Q: The target is a helix-turn-helix domain-containing protein from Alcaligenes: MFTFGQRLKEERERIGLSQADFGALAGVSKVSQINYEKDVRSPDAKYLCALHENKIDTCYLLSGIRAANGPTIADELAGLSDAWEAVDWALAEAKKTLPPEKKRKAAEALYMAVKHGEGEAKPLARLMSKAA

The starting binder is a nanobody, numbered sequentially: QVQLQESGGGLVQPGGSLRLSCAASGSISDVLATGWYRQAPGKQREPVAISVLGAYIKYAEPVKGRFTISRDNAQNKVYLQMNSLKPEDTAVYYCWLLDLEDLGLSWGQGTQVTVSS

Modelled complex:
């Protein structure tokens, strides 16, 4: 049976985030995230609540038993990729160009606008909103 | 931040049509994207239509072939033409607009559409 730290690392790697970025979801430093993954220290309930609010499977982290069907980071990244493709396609059709940084920001903003219309913000959309 | 106001909602019989309008309260520099979403009582919001730079247009599956998004650049208005309306289309409809220059997202207060005998 995997330990809590081992399951935490597994979930972070599954969704493709660095230790610094994953820790940021819960307002902790990279060092704290490393220590949690190595079972050096246990996180508090505030950390776990923040992960839950970001749609991380905290049932699995605590019990080793995965919760039923929720959106994955892969699903969220597909939505962001669709927004990138839509912006690129639309620019080409309109015969317009944007600097690379502006194009990235436009795609991110489009993704956020679309997710707002789908109800409760998804974990990635909520993280991007807070960073703004 | 630009304020948006929807209009054109109302009561309509099944099979009828409505044209929603979305007007900006001030000048906008350029529009990256605009769209519509809707929310029925007790249900989550759901997307309806999106237009990116007027060139990439996508509709939610339940409304494909019945709804058409368009805009009037001279008047800074966005429209949603809704044909062959069904009781399932009953909801509050909200427009949104994403400005190209500052990437600001604006949305309106909504307009009620009721499809009933």
């Amino acid at each position: 049976m995997f330990t809590f730290g081992q399951r935490l690392k597994e979930e972070r790697e599954r969704i493709g985030l660095s230790q610094a970025d994953f820790g940021a979801l819960a307002g902790v430093s990279k060092v704290s995230q490393i220590n949690y993954e190595k079972d050096v220290r246990s996180p508090d309930a505030k950390y776990l609540c923040a992960l839950h609010e970001n749609k991380i499977d905290t049932c699995y982290l605590l019990s080793g038993i995965r919760a039923a069907n929720g959106p994955t980071i892969a699903d969220e990244l597909a939505g962001l990729s669709d927004a990138w493709e839509a912006v690129d396609w639309a620019l080409a059709e309109a015969k317009k160009t944007l600097p690379p940084e502006k194009k990235r920001k436009a795609a991110e903003a489009l993704y956020m606008a679309v997710k707002h219309g789908e109800g409760e913000a998804k974990p990635l959309a909520r993280l991007m909103s807070k960073a703004a | 931040q630009v304020q948006l106001q929807e209009s054109g909602g109302g009561l309509v019989q099944p099979g009828g049509s409505l044209r929603l309008s979305c007007a900006a309260s001030g000048s906008i520099s350029d529009v990256l994207a605009t769209g519509w979403y809707r929310q029925a009582p007790g249900k989550q919001r759901e997307p309806v239509a999106i237009s990116v730079l007027g060139a990439y247009i996508k509709y939610a599956e339940p409304v494909k072939g019945r709804f058409t998004i368009s805009r009037d650049n001279a008047q800074n208005k966005v429209y949603l033409q809704m044909n062959s309306l069904k009781p399932e289309d009953t909801a509050v409809y909200y427009c949104w607009l994403l400005d190209l220059e500052d990437l600001g997202l604006s949305w309106g207060q909504g307009t009620q559409v009721t499809v009933s005998s």

All structures and outcomes here are computed, not measured, and real binding may differ.

Binder Ala55, in CDR2, rests against target Ala90 and Glu93. Will p.Ala55Val let the binder engage the target more strongly?

A: Yes, more strongly, as predicted, so it is carried forward. Valine keeps both contacts and adds target Trp89. Its extra methyl groups probably cover more of this helix.

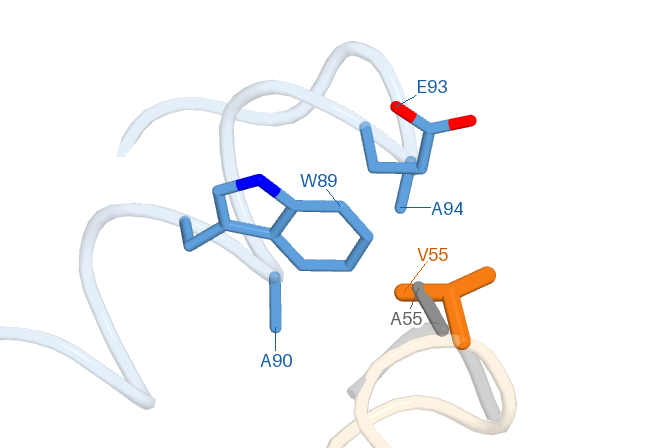
The p.Ala55Val site, old side chain gray and new orange, with target Trp89, Ala90 and Glu93 in blue. Throughout, dashed lines are the polar contacts of just the one model drawn; some don't hold up in repeat predictions, and the text doesn't count them.

Q: Binder Val52, also in CDR2, touches target Ala90 and Leu110. Is p.Val52Tyr bad news for binding?

A: Yes, the prediction is very bad news. The binder cannot be placed reliably, so its contacts are unknown. A bulky phenol may not fit between these target helices.

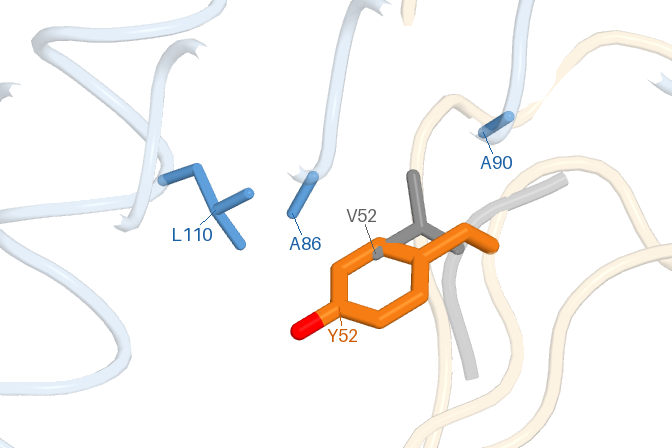
Mutation p.Val52Tyr beside target Ala86, Ala90 and Leu110.

Q: Binder Val55 meets target Trp89, Ala90 and Glu93, while CDR3's Leu105 meets target Ala113. How does p.Val55Ala/p.Leu105Phe affect the bound state?

A: The modelled bound state is destabilised. Phe105 adds target His116, but Ala55 retains only Ala90. Undoing the helpful valine probably explains at least part of the decline.

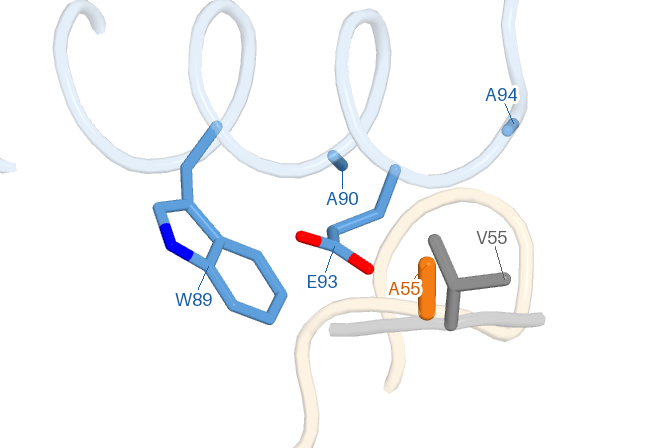
Mutation p.Val55Ala with target Trp89, Ala90 and Glu93.

Q: Binder Leu53, in CDR2, lies against target Ala90 and Leu91. Does binding get worse or better with p.Leu53Val?

A: Much worse, by the prediction. Valine keeps Ala90 but loses Leu91, suggesting that leucine's reach matters on this hydrophobic patch.

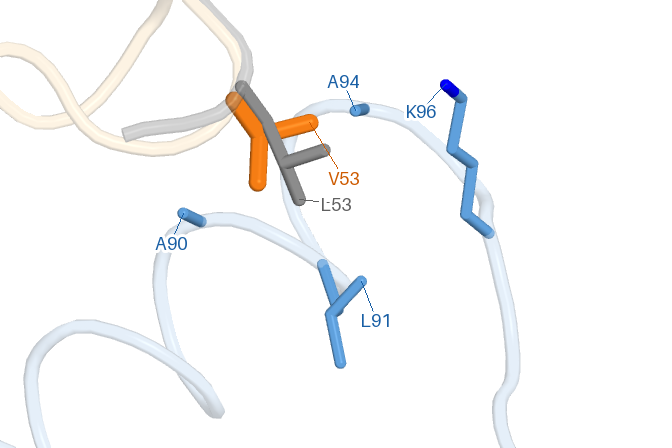
Mutation p.Leu53Val near target Ala90 and Leu91.

Q: Binder Tyr56, in CDR2, contacts target Ala86 and Trp89, and CDR3's Leu103 contacts target Lys105 and Ala106. Keep or toss p.Tyr56Val/p.Leu103Gly?

A: Toss; predicted binding worsens greatly. Val56 keeps both partners and adds target Ala90, but Gly103 makes no lasting contact. Two backbone hydrogen bonds to target Lys102 disappear, as does binder Asp30's salt bridge to target Lys96. Glycine may loosen CDR3, though neither mutation is isolated.

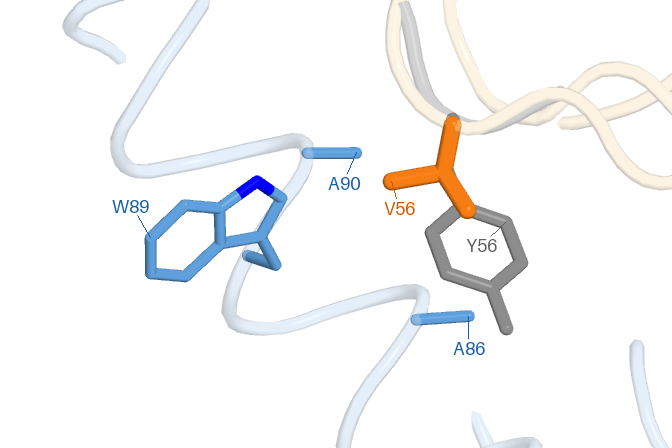
Mutation p.Tyr56Val with target Ala86, Trp89 and Ala90, the old binder overlaid on the new pose.

Q: Returning to binder Leu53, against target Ala90 and Leu91, is p.Leu53Gly affinity-enhancing, affinity-reducing or affinity-neutral?

A: Affinity-reducing, as computed. Glycine only grazes target Ala90, and binder Val52 and Val55 lose that residue, so leucine may also support its neighbours. The contacts do not explain why glycine costs less than valine.

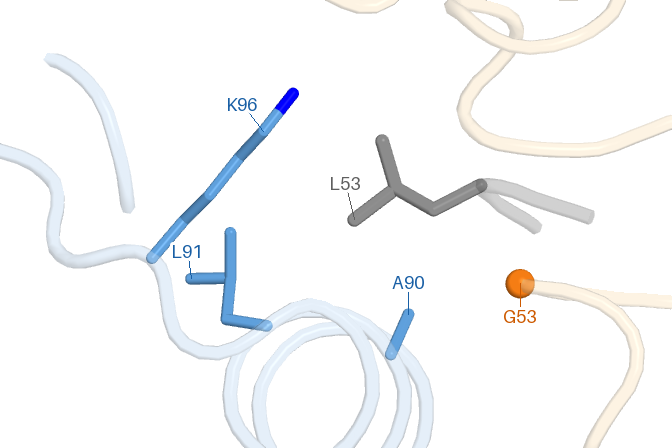
Mutation p.Leu53Gly beside target Ala90, Leu91 and Lys96.

Q: Binder Leu32, in CDR1, touches target Ala106. CDR3's Leu100 touches target Leu98 and makes a backbone hydrogen bond to target Lys102. Will p.Leu32Phe/p.Leu100Tyr make the binder engage more strongly?

A: Yes, stronger binding is expected, and both join Val55 in the best design so far. Phe32 spans target Val87, Leu98 and Ala106, while Tyr100 leans on target Lys96, which loses its salt bridge to binder Asp30. The rings plausibly bury more nonpolar surface, including lysine's hydrocarbon stem, but the credit cannot be divided.

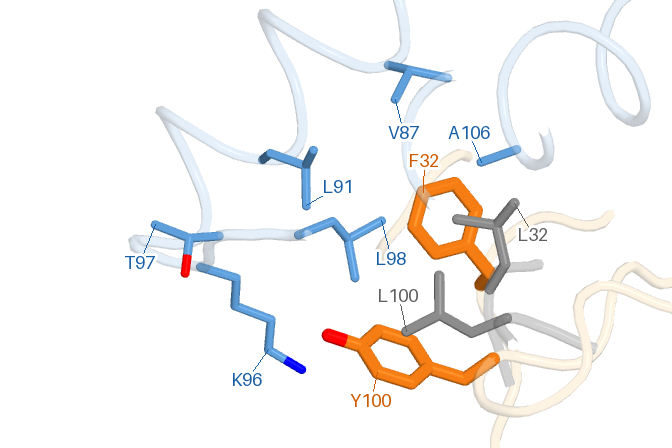
Mutations p.Leu32Phe/p.Leu100Tyr with target Val87, Lys96, Leu98 and Ala106.

Q: Binder Leu105 now sits on target Ala109 and Ala113. Is p.Leu105Phe alone bad news for binding?

A: Yes, it is predicted to be bad news. The ring trades target Ala109 for His116, and other contacts lapse, including binder Phe32 with target Leu98 and binder Trp96 with target Leu110. Its bulk may disturb the surrounding fit.

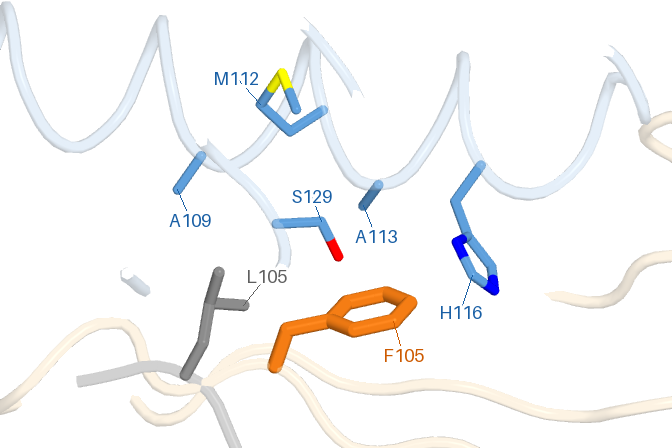
Mutation p.Leu105Phe near target Ala109, Ala113 and His116.

Q: Binder Val55 touches target Ala90 and Glu93, and binder Tyr100 touches target Lys96. How would you characterise the impact of p.Val55Ala/p.Tyr100Leu on the bound state?

A: It is destabilised in the prediction. Ala55 holds only Glu93, while Leu100 regains its backbone hydrogen bond to target Lys102. That bond apparently cannot repay the lost packing, though tyrosine's own contribution remains uncertain.

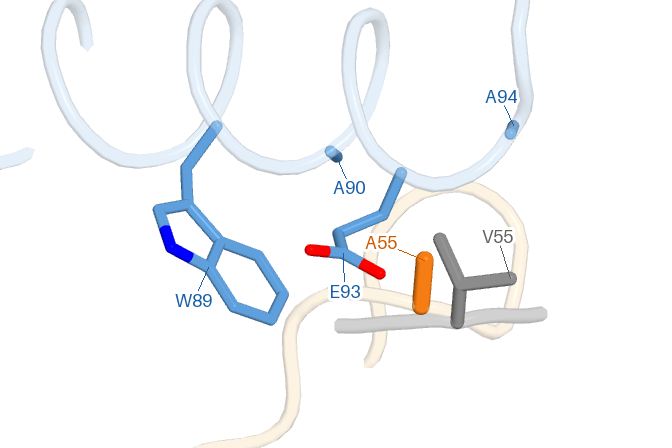
Mutation p.Val55Ala beside target Ala90, Glu93 and Ala94.

Q: Binder Leu53 now nestles among target Ala90, Leu91 and Ala94. Is binding worse or better with p.Leu53Arg?

A: Far worse, most likely, as no dependable bound arrangement is predicted. A long, charged side chain is probably hard to accommodate on this nonpolar patch.

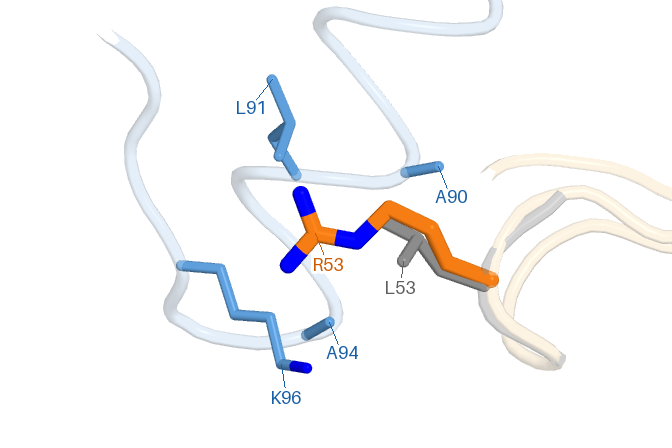
Mutation p.Leu53Arg overlaid on the earlier design's pose, with target Ala90, Leu91 and Ala94.

Q: Binder Leu53 has those same partners, and binder Leu103 lies along target Lys102, Lys105 and Ala106. Binding-wise, keep or toss p.Leu53Phe/p.Leu103Phe?

A: Toss; computed binding worsens sharply. Phe103 keeps the same partners, while Phe53 exchanges target Ala94 for Lys96, which binder Tyr100 no longer touches. The rings may crowd their neighbours, and either could be responsible.

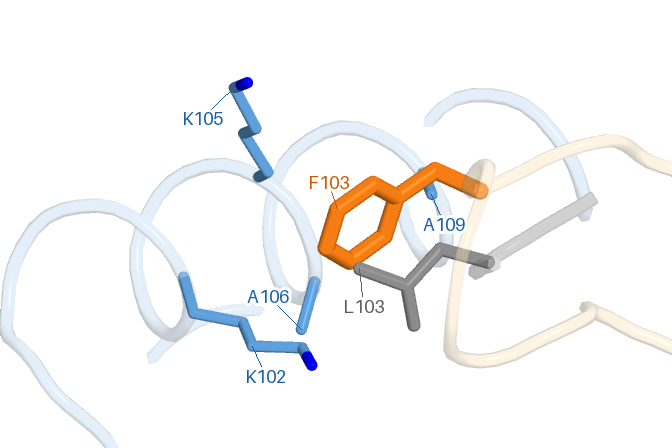
Mutation p.Leu103Phe with target Lys102, Lys105 and Ala106, the old binder overlaid on the new pose.

Q: Binder Phe32 contacts target Val87, Leu98 and Ala106, and binder Leu105 contacts target Ala109 and Ala113. Categorise p.Phe32Tyr/p.Leu105Phe: affinity-enhancing, affinity-reducing or affinity-neutral.

A: Strongly affinity-reducing, as modelled. Tyr32 retains only Ala106, and Phe105 again meets target Ala113 and His116. The drop exceeds that for p.Leu105Phe alone, suggesting that a hydroxyl at binder position 32 suits its hydrophobic surroundings poorly.

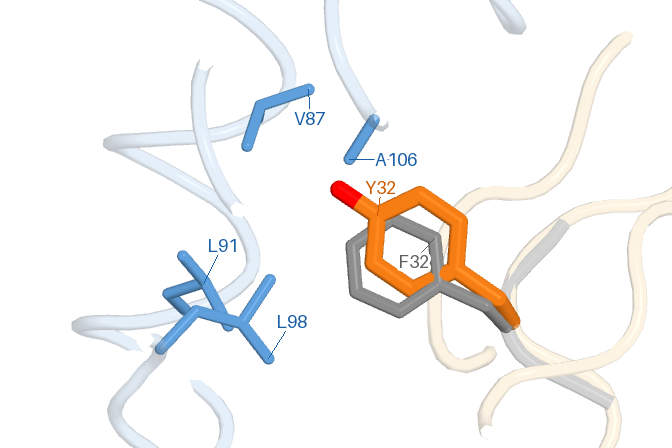
Mutation p.Phe32Tyr among target Val87, Leu91, Leu98 and Ala106.

Q: Binder Tyr56 touches target Ala86 and Trp89 and hydrogen-bonds to the backbone of target Met128. The binder's own Leu98, in CDR3, touches target Ala109. Will p.Tyr56Trp/p.Leu98Ile give stronger engagement?

A: Yes, stronger by prediction, making this the best design so far. Trp56 keeps Ala86 and Trp89 and rests against Met128 without the hydrogen bond. Ile98 reaches target Ala109 and Leu110, and binder Asp102 gains a backbone hydrogen bond to target Lys105. A broader ring and different branching may improve the fit, though their effects are not separated.

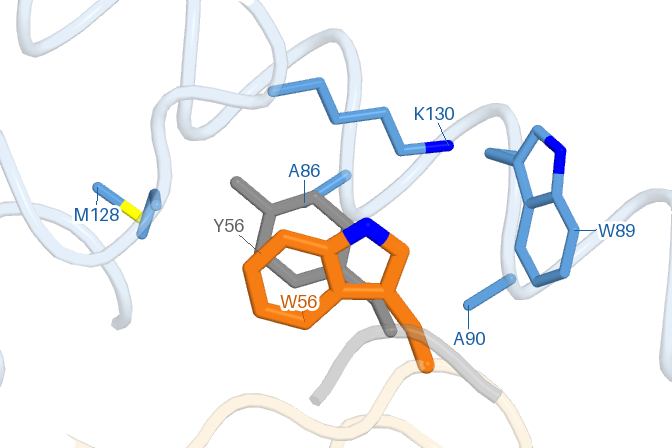
Mutation p.Tyr56Trp with target Ala86, Trp89 and Met128.

Q: Binder Phe32 still covers target Val87, Leu98 and Ala106, and binder Val52 bridges target Ala90 and Leu110. Is p.Phe32Val/p.Val52Asn bad news for binding?

A: Yes, very bad news in the prediction, which yields no trustworthy complex. Shrinking one hydrophobic side chain and making another polar probably undermines the nonpolar core of the interface.

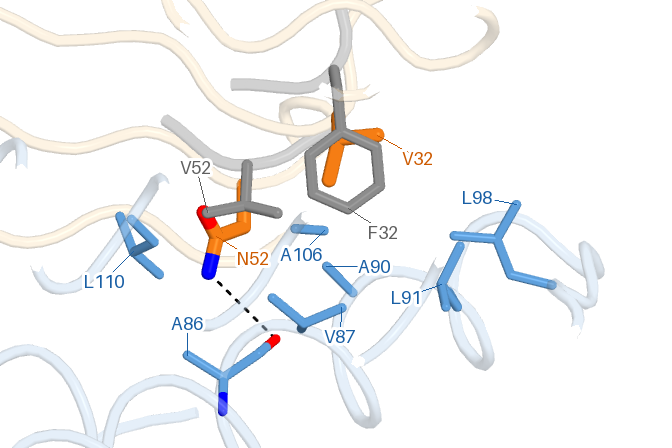
Mutations p.Phe32Val/p.Val52Asn near target Val87, Ala90, Leu98 and Leu110.

Q: With binder Val52 on target Ala90 and Leu110, and binder Trp56 on target Ala86, Trp89 and Met128, what does p.Val52Phe/p.Trp56Ile do to the bound state?

A: The computed bound state is greatly destabilised. Phe52 adds target Ala86 and Met128, while Ile56 sits on target Trp89, Ala90 and Glu93. Binder Val55 loses Ala90, hinting that CDR2 is displaced. This fits the trouble with tyrosine at position 52, although losing tryptophan may also matter.

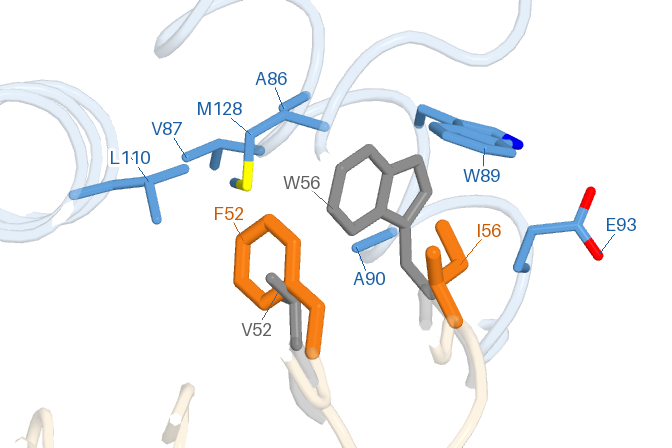
Mutations p.Val52Phe/p.Trp56Ile with target Ala86, Trp89, Leu110 and Met128.

Q: Binder Ile98 meets target Ala109 and Leu110, and binder Tyr100 meets target Lys96 and Leu98. Does binding get worse or better with p.Ile98Gln/p.Tyr100Ser?

A: Worse, according to the prediction. Gln98 hydrogen-bonds to the backbone of target Ala106, but Ser100 finds no consistent partner. One polar bond seemingly cannot replace the packing of both residues.

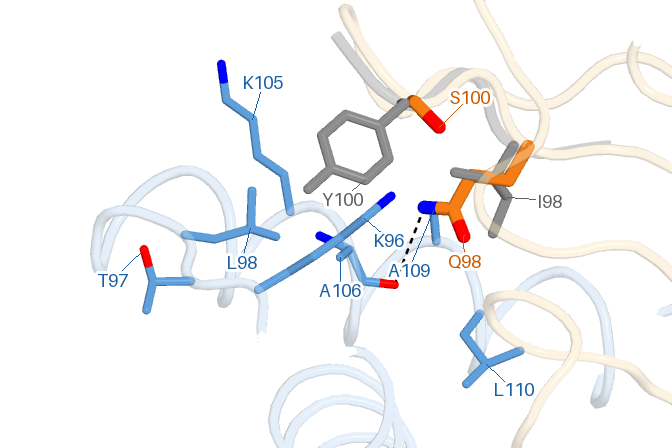
Mutations p.Ile98Gln/p.Tyr100Ser beside target Lys96, Leu98, Ala106 and Leu110.

Q: Which design is best overall?

A: The one carrying p.Leu32Phe/p.Ala55Val/p.Tyr56Trp/p.Leu98Ile/p.Leu100Tyr. It is predicted to bind far better than the start, with a confidently modelled interface. Its sequence is: QVQLQESGGGLVQPGGSLRLSCAASGSISDVFATGWYRQAPGKQREPVAISVLGVWIKYAEPVKGRFTISRDNAQNKVYLQMNSLKPEDTAVYYCWLIDYEDLGLSWGQGTQVTVSS

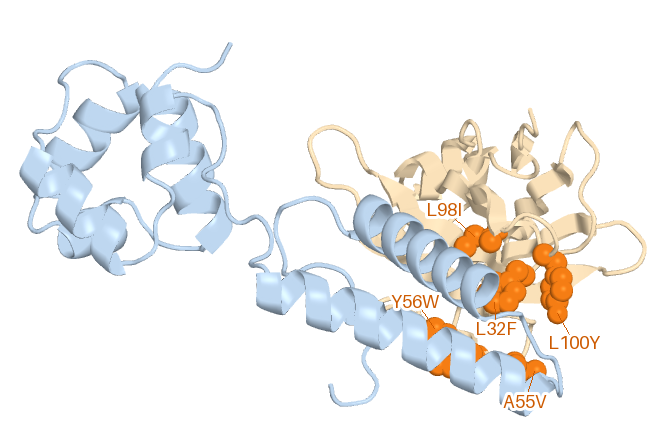
The final complex, target pale blue and binder pale orange, with side chains that differ from the start as orange spheres.

Q: What does this target want from a binder?

A: The predictions favor closely fitted hydrophobic side chains on its alanine-rich helices. In CDR2, that means compact Val52 and Val55 around target Ala90, Leu53 reaching target Leu91, and a broad aromatic at 56 beside target Trp89. Binder Phe32 and Tyr100, favored as a pair, cover target Val87 and the loop bearing Lys96 and Leu98.

Aliphatic side chains at binder positions 98, 103 and 105 follow the target helix from Lys102 to Ala113, supported by CDR3 backbone hydrogen bonds. Framework Tyr37, Arg45 and Glu46 hydrogen-bond to target His116 or Gly117, though no variant tests them.

The predictions disfavor rings at binder positions 52 and 105, and shorter or positively charged replacements for Leu53. Less certainly, since the evidence comes from paired mutations, they also disfavor added polarity at 32, 52 and 98, and very small side chains at 100 and 103.